# Shaping a nanobody against a RelE/ParE family toxin

The nanobody covers a largely hydrophobic patch of β-strands and an adjoining acidic loop on its target, a type II toxin-antitoxin system toxin of the RelE/ParE family from Balneolaceae.

Target: MKLILFTGAAREDYQEAKKWYSEIDQHLGEHFESSIDHALRRVLENPVQFPIVSGDTRKALVRRFPFSVFYIIDEFNIVITAILHHRRNPKHQNR

Starting nanobody: DVQLQASGGGSVQAGGSLRLSCVASQNINSFLFMGWYRQVPGSQRERVALIVGDSTYYAGSVEGRFTISRDNAKNSIYLQMNNLKPEDSAVYYCRALRNSGYWGQGTQVTVSS

Predicted starting complex, target first:
Amino acid sequence: MKLILFTGAAREDYQEAKKWYSEIDQHLGEHFESSIDHALRRVLENPVQFPIVSGDTRKALVRRFPFSVFYIIDEFNIVITAILHHRRNPKHQNR
Amino acid sequence: DVQLQASGGGSVQAGGSLRLSCVASQNINSFLFMGWYRQVPGSQRERVALIVGDSTYYAGSVEGRFTISRDNAKNSIYLQMNNLKPEDSAVYYCRALRNSGYWGQGTQVTVSS
């Protein structure tokens, strides 16, 4: 069974987005968290179901939020490299 | 091309301690993660401990007893293994991920009851 790992950058992305939604409404922050969990579960169920968008990095859309989860498949792990708003391009991030 | 050199294995009595070291040939800040895996003959390699940025992950069987750490200046990671048990006996491998996974040579850990 593969393990979900977050890079430091991805952890910061998640925390920043969750904080932003939670400051608007705590329930909105909770819904964001649930939508991320849903996306991660789908990645674990079938890691290759989502398209490669750069190099070996794949992109999974987050339901109901304008965010995507970016990840790489490793033999033992799924490495989450970014969680970005659709108006941000990971190519222009220092990642 | 990344080379990983693992060391620090040996034989100890149950309850003892060992410290494994892994030195990388390149700057370890370039890796998405580094860590330790172990293998008992006839079994698959199993995850022991990983370090990903400032975060650590441990197998349940070693949590509380093993500590992974890094020293960026020495391009090294370490595995401090305390309160060792006979079931910790295995060949321990260092691993690093960048574009692909790299493995070090194994170092044998043997724990006598």

All structures and outcomes here are computed predictions, with no binding measured. Numbering is sequential along each chain, rather than following an antibody scheme.

The target's strands present L3, L5, N77 and V79, and its loop presents D74 and F76. Each step mutates the nanobody and is compared with the reference, the best design so far, initially the starting sequence.

## 1. R95→L

In CDR3, R95 forms a salt bridge with the target's D74 and lies against its F76. Can leucine take its place?

The design ranks far worse, and the model cannot place it reliably on the target. A purely hydrophobic side chain probably makes a poor neighbour for the acidic D74.

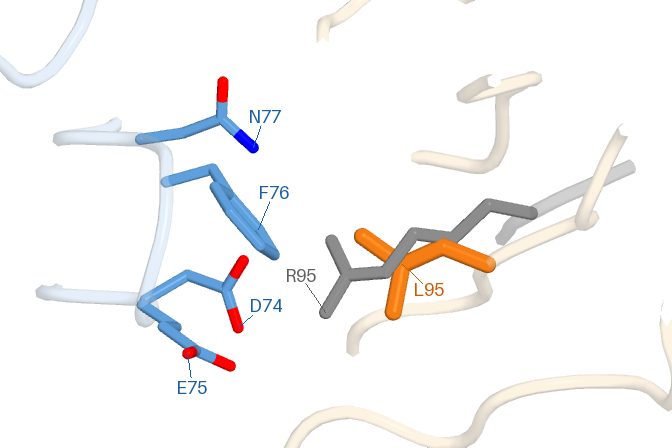
R95→L near the target's D74 and F76, with the old side chain gray, the new one orange and target residues blue. These views use one predicted model apiece and draw its polar contacts as dashes; a bond that most other predictions lack is treated as absent in the text.

## 2. L50→V + Y57→F

In CDR2, L50 touches the target's L5, while Y57 touches its L3 and L5. What comes of shortening one and removing the other's hydroxyl?

Predicted affinity decreases, and the binding geometry becomes uncertain. Valine may fall short of L5, or the hydroxyl may matter; the pairing leaves this unresolved.

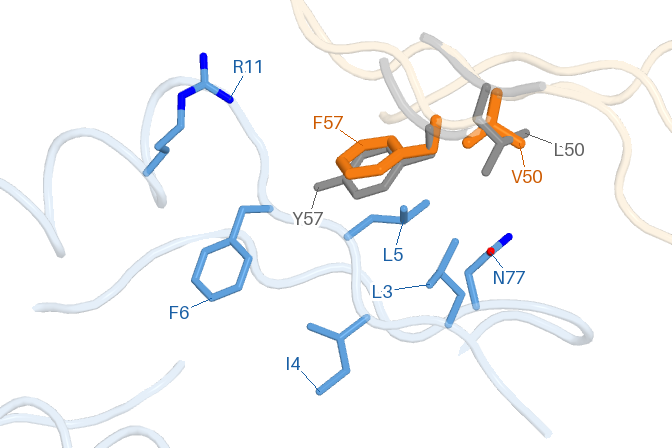
L50→V + Y57→F near the target's L3 and L5.

## 3. N99→D

N99 in CDR3 only grazes the target's D56. Does a negative charge make a difference here?

The design ranks about the same, so the reference stays. Aspartate also just brushes D56, probably too lightly for its charge to count.

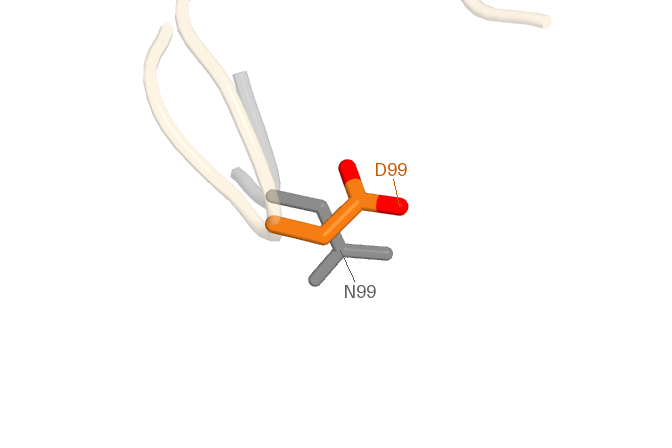
N99→D, with no target residue close enough to be drawn.

## 4. N99→L

What if the same asparagine, at the fringe of the target's D56, becomes hydrophobic?

Leucine is predicted to weaken binding, and no dependable arrangement of the complex emerges. This position may prefer a polar side chain that is comfortable in water.

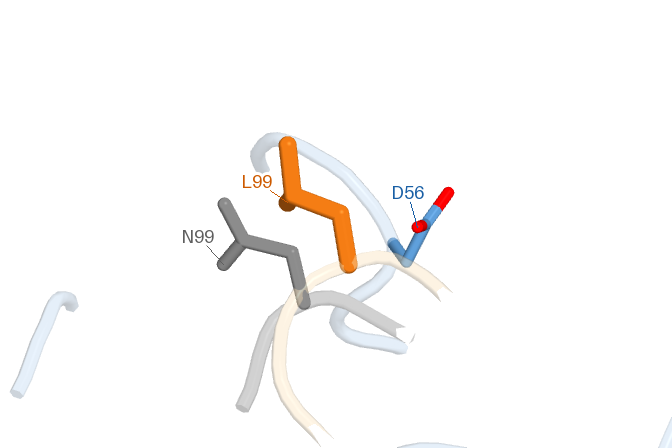
N99→L near the target's D56.

## 5. R95→F

R95 contacts both D74 and F76 on the target. Would an aromatic ring suit those neighbours?

The mutation is predicted to destabilize the complex greatly, leaving the nanobody's placement unclear. As with leucine, the likely trouble is a hydrophobic group beside a carboxylate.

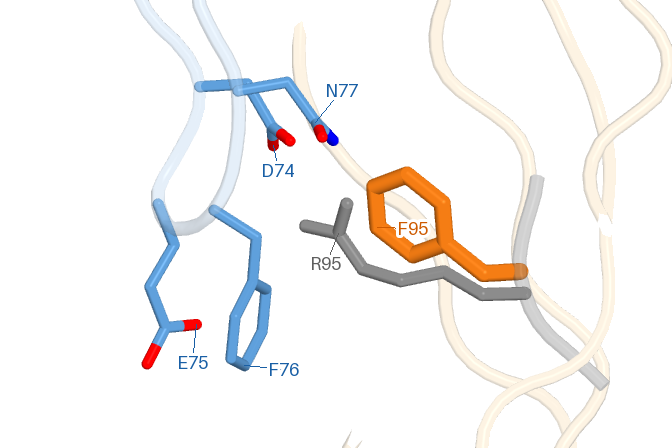
R95→F near the target's D74 and F76.

## 6. L32→E + Y57→T

L32 in CDR1 rests on the target's V79, and Y57 covers its L3 and L5. How do an acid and a small polar residue fare there?

Predicted affinity decreases sharply, with no trustworthy structure to inspect. Both mutations plausibly remove cover from hydrophobic strand residues, but their shares cannot be separated.

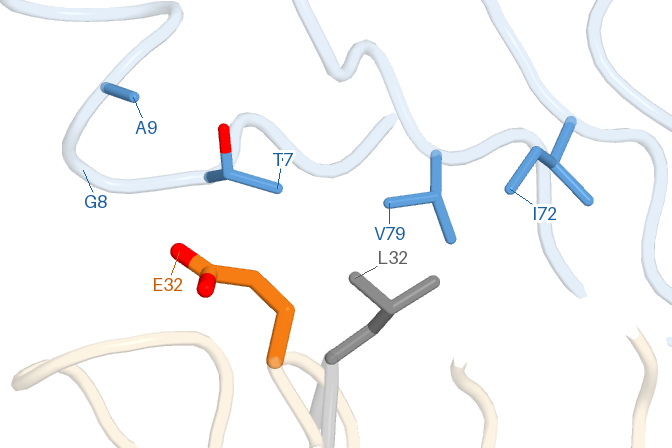
L32→E, one mutation of the pair, near the target's I72 and V79.

## 7. F33→R

F33 in CDR1 sits among the target's L5, D74, N77 and V79. With an acid and hydrophobic residues both nearby, how does arginine do?

It ranks far worse, and the model settles on no convincing complex. Losing the ring and putting a charge against L5 and V79 probably outweighs any attraction to D74.

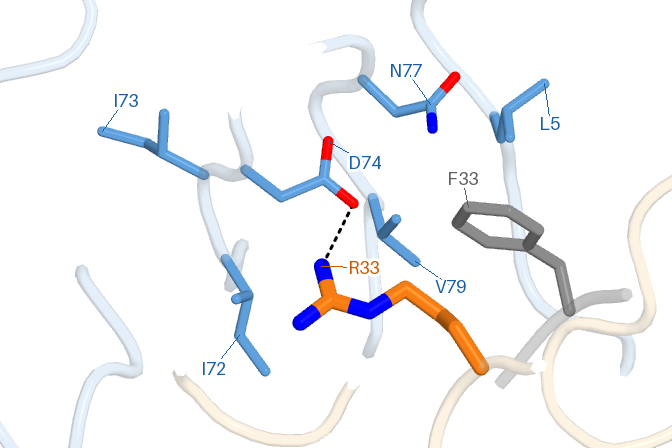
F33→R among the target's L5, D74, N77 and V79.

## 8. L97→G

L97 in CDR3 leans against the target's D74. What happens without its side chain?

Glycine is predicted to weaken binding severely, and the docking becomes unreliable. It may leave a gap at the interface and make CDR3 too flexible.

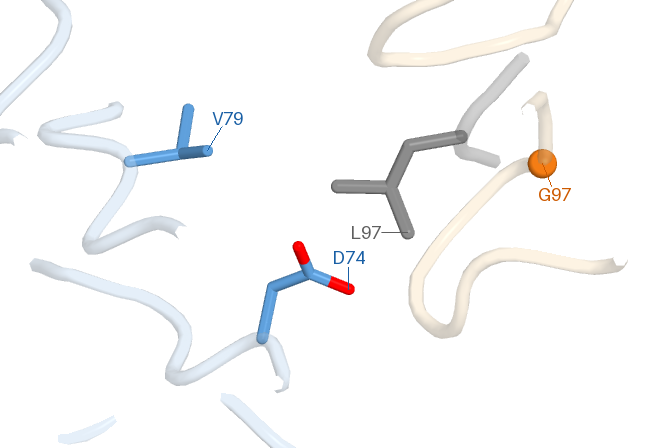
L97→G near the target's D74 and V79.

## 9. R95→N + L97→M

R95 pairs with the target's D74 and touches its F76, while L97 also meets D74. What do a shorter polar residue and a more flexible hydrophobic one do together?

The design ranks better and becomes the reference. N95 makes no lasting target contact, M97 lies against D74, and the nanobody's F33 loses touch with the target's N77. The salt bridge is therefore dispensable in this combination. The contacts do not explain the gain, and neither mutation can be credited alone.

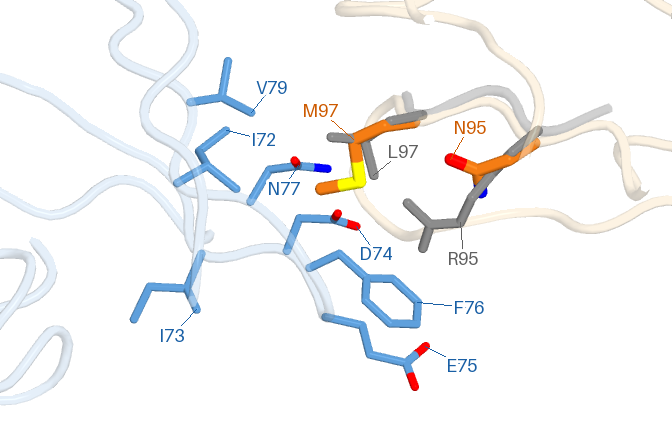
R95→N + L97→M near the target's D74, F76 and V79.

## 10. L32→Y

L32 contacts the target's V79. What does a larger, aromatic side chain change?

Predicted affinity holds roughly steady, and the reference keeps leucine. Y32 reaches the target's I72, V79 and T81, and the nanobody's M97 now meets I72 too. There appears to be room for a ring, but broader contact does not guarantee a better ranking.

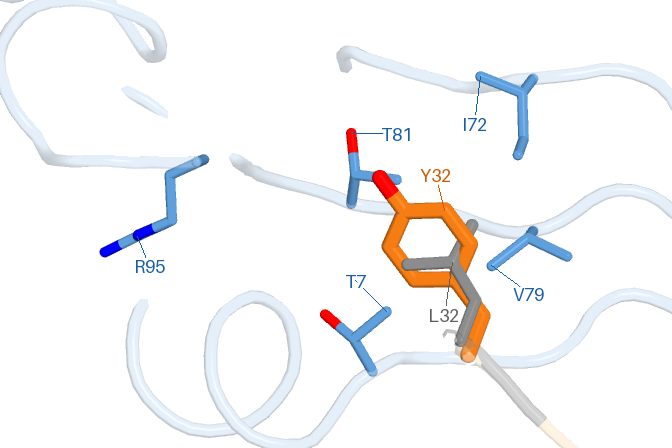
L32→Y near the target's I72, V79 and T81.

## 11. G53→D

G53 in CDR2 has no persistent contact with the target. What follows from giving it an acidic side chain?

Predicted affinity increases, and D53 joins the reference. It hydrogen-bonds to the backbone of the target's G8, in a helix. Backbone NH groups near the start of a helix often lack partners, which may be why a carboxylate suits this spot.

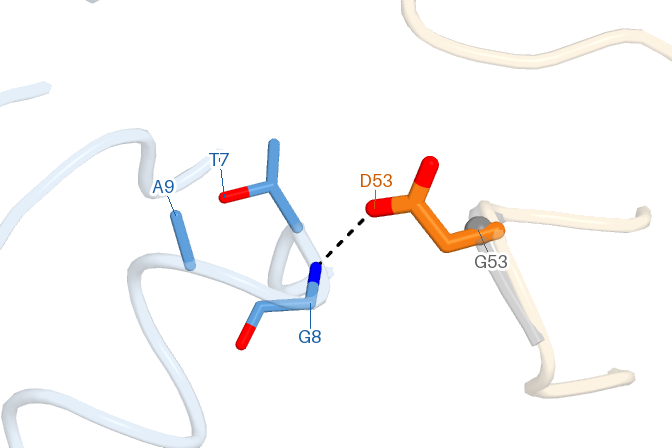
G53→D near the target's T7, G8 and A9.

## 12. V52→G

V52 in CDR2 rests against the target's L5. How does the complex respond when this side chain goes?

The mutation is predicted to stabilize the complex and is carried forward. G52 has no steady target contact itself, but the nanobody's D54 gains a salt bridge with the target's R11, and M97 reaches its V79. Meanwhile F33 leaves the target's D74, and Y57 leaves its L5. Glycine probably lets CDR2 settle differently, trading some packing for a charge pair.

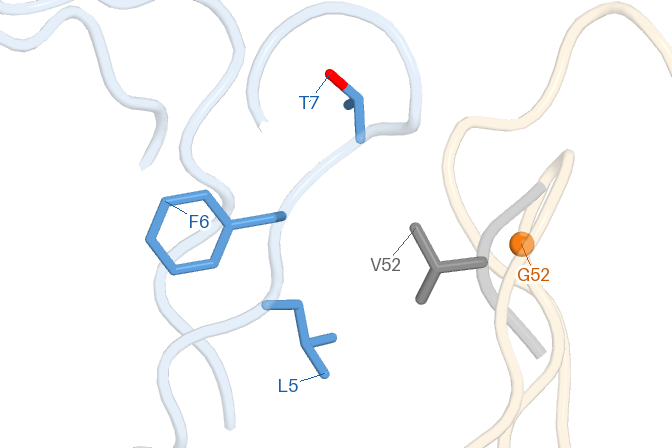
V52→G near the target's L5, F6 and T7.

## 13. N99→D

In this reference, N99 lightly brushes the target's D56 and I72. How does aspartate behave in the new setting?

The ranking is essentially unchanged, and asparagine stays. D99 lies near the like-charged D56, but water may screen the repulsion at this edge.

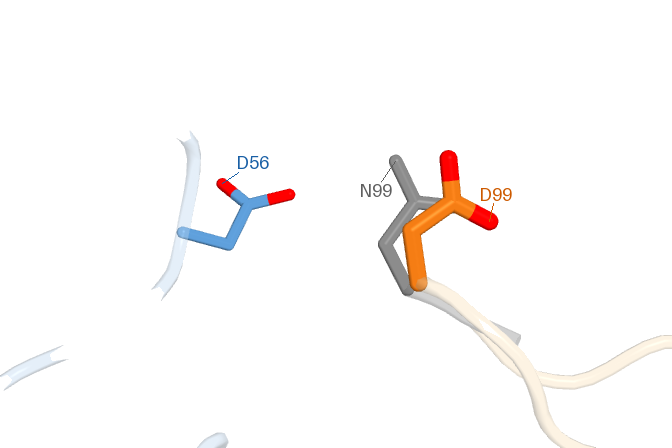
N99→D near the target's D56.

## 14. N99→K

And what about a positive charge in place of N99, which skims the target's D56 and I72?

Predicted binding is much the same, so the reference stands. K99 only skims those residues too, forming no salt bridge, while the nanobody's L32 regains contact with the target's V79. Charge of either sign seems to matter little here.

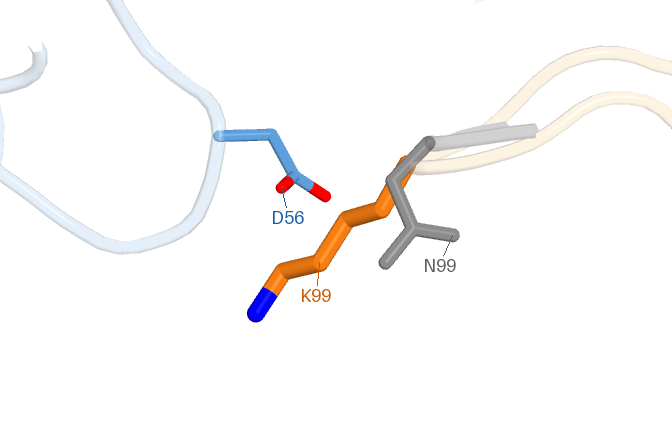
N99→K near the target's D56.

## 15. N99→L

N99's slight contacts are with the target's acidic D56 and hydrophobic I72. Where does leucine leave the present reference?

The design ranks far worse. L99 merely grazes D56, and over in CDR2, D53 loses its hydrogen bond to the target's G8. Leucine may shift the nanobody's seating, though its own contacts do not explain so large a drop.

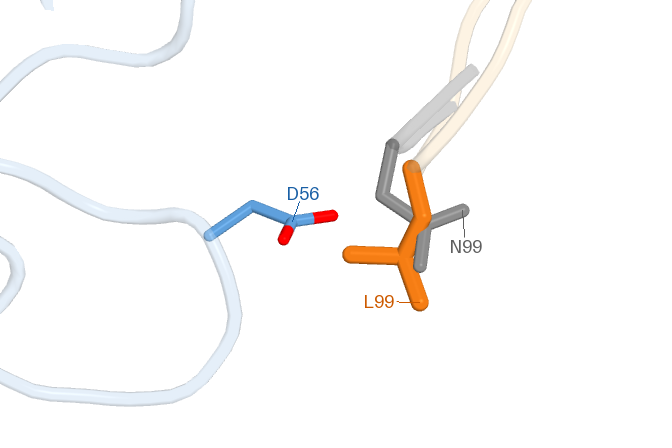
N99→L near the target's D56.

## 16. G101→H

G101 in CDR3 makes only glancing contact with the target's D74. What does histidine bring?

It is predicted to destabilize the complex substantially and is not kept. H101 presses against D74 and hydrogen-bonds to it, yet D53's bond to the target's G8 disappears. The added bulk may tilt the nanobody, making a local contact at the expense of the wider fit.

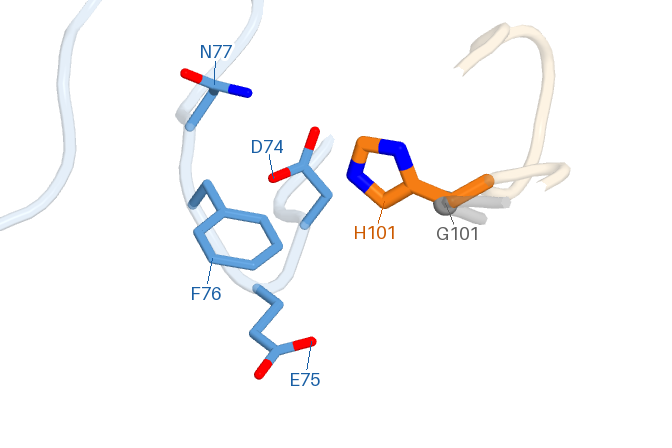
G101→H near the target's D74, E75 and F76.

## 17. L50→F

L50 sits against the target's L5. How does a larger hydrophobic residue fit?

Predicted affinity decreases steeply, and the model finds no reliable binding mode. The ring probably crowds a space that leucine already fills.

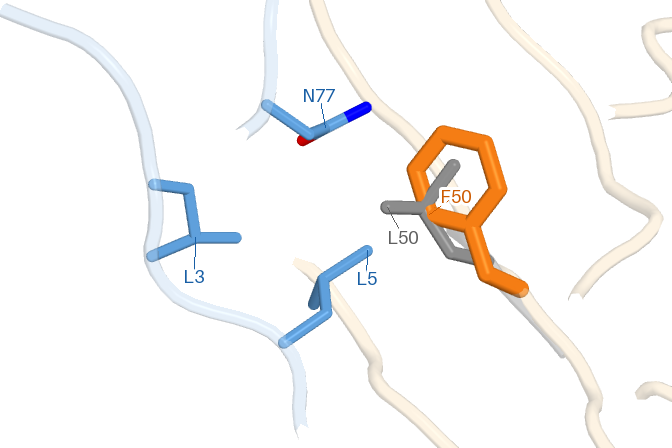
L50→F near the target's L3, L5 and N77.

## What the target asks of a binder

The best design is the reference from step 12, carrying V52→G + G53→D + R95→N + L97→M. It ranks far better than the start, and its interface is predicted with confidence.

Final nanobody: DVQLQASGGGSVQAGGSLRLSCVASQNINSFLFMGWYRQVPGSQRERVALIGDDSTYYAGSVEGRFTISRDNAKNSIYLQMNNLKPEDSAVYYCNAMRNSGYWGQGTQVTVSS

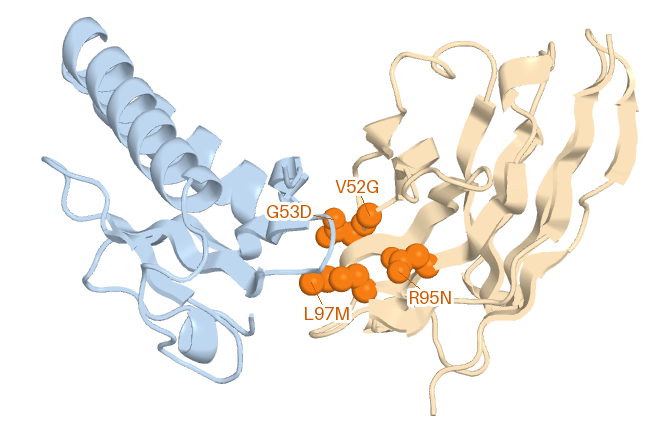
The final complex, with the target pale blue, the nanobody pale orange and side chains that differ from the start as orange spheres.

The predictions favor well-fitted hydrophobic cover for the strands. The nanobody's F33 meets the target's L5, F6 and V79, its L50 meets L5, and its Y57 meets L3. In CDR3, M97 spans the target's I72, D74 and V79.

Framework residues Y37, R45 and W103 surround the target's F76. Y37 also hydrogen-bonds to the target's N77, while R47 touches its L3 and bonds to its F76 backbone. These positions were never mutated, so their importance is inferred from the structure alone.

In CDR2, the predictions favor glycine at 52 followed by acids, with D53 bonding to the target's G8 backbone and D54 pairing with its R11. In CDR3, they favor asparagine at 95 together with methionine at 97, a polar or charged residue at 99, and glycine at 101.

They disfavor leucine or phenylalanine at nanobody position 95, arginine at 33, glycine at 97, leucine at 99 and added bulk at 50 or 101, as well as both tested pairs that replace Y57. A new contact is best judged by what happens across the rest of the interface.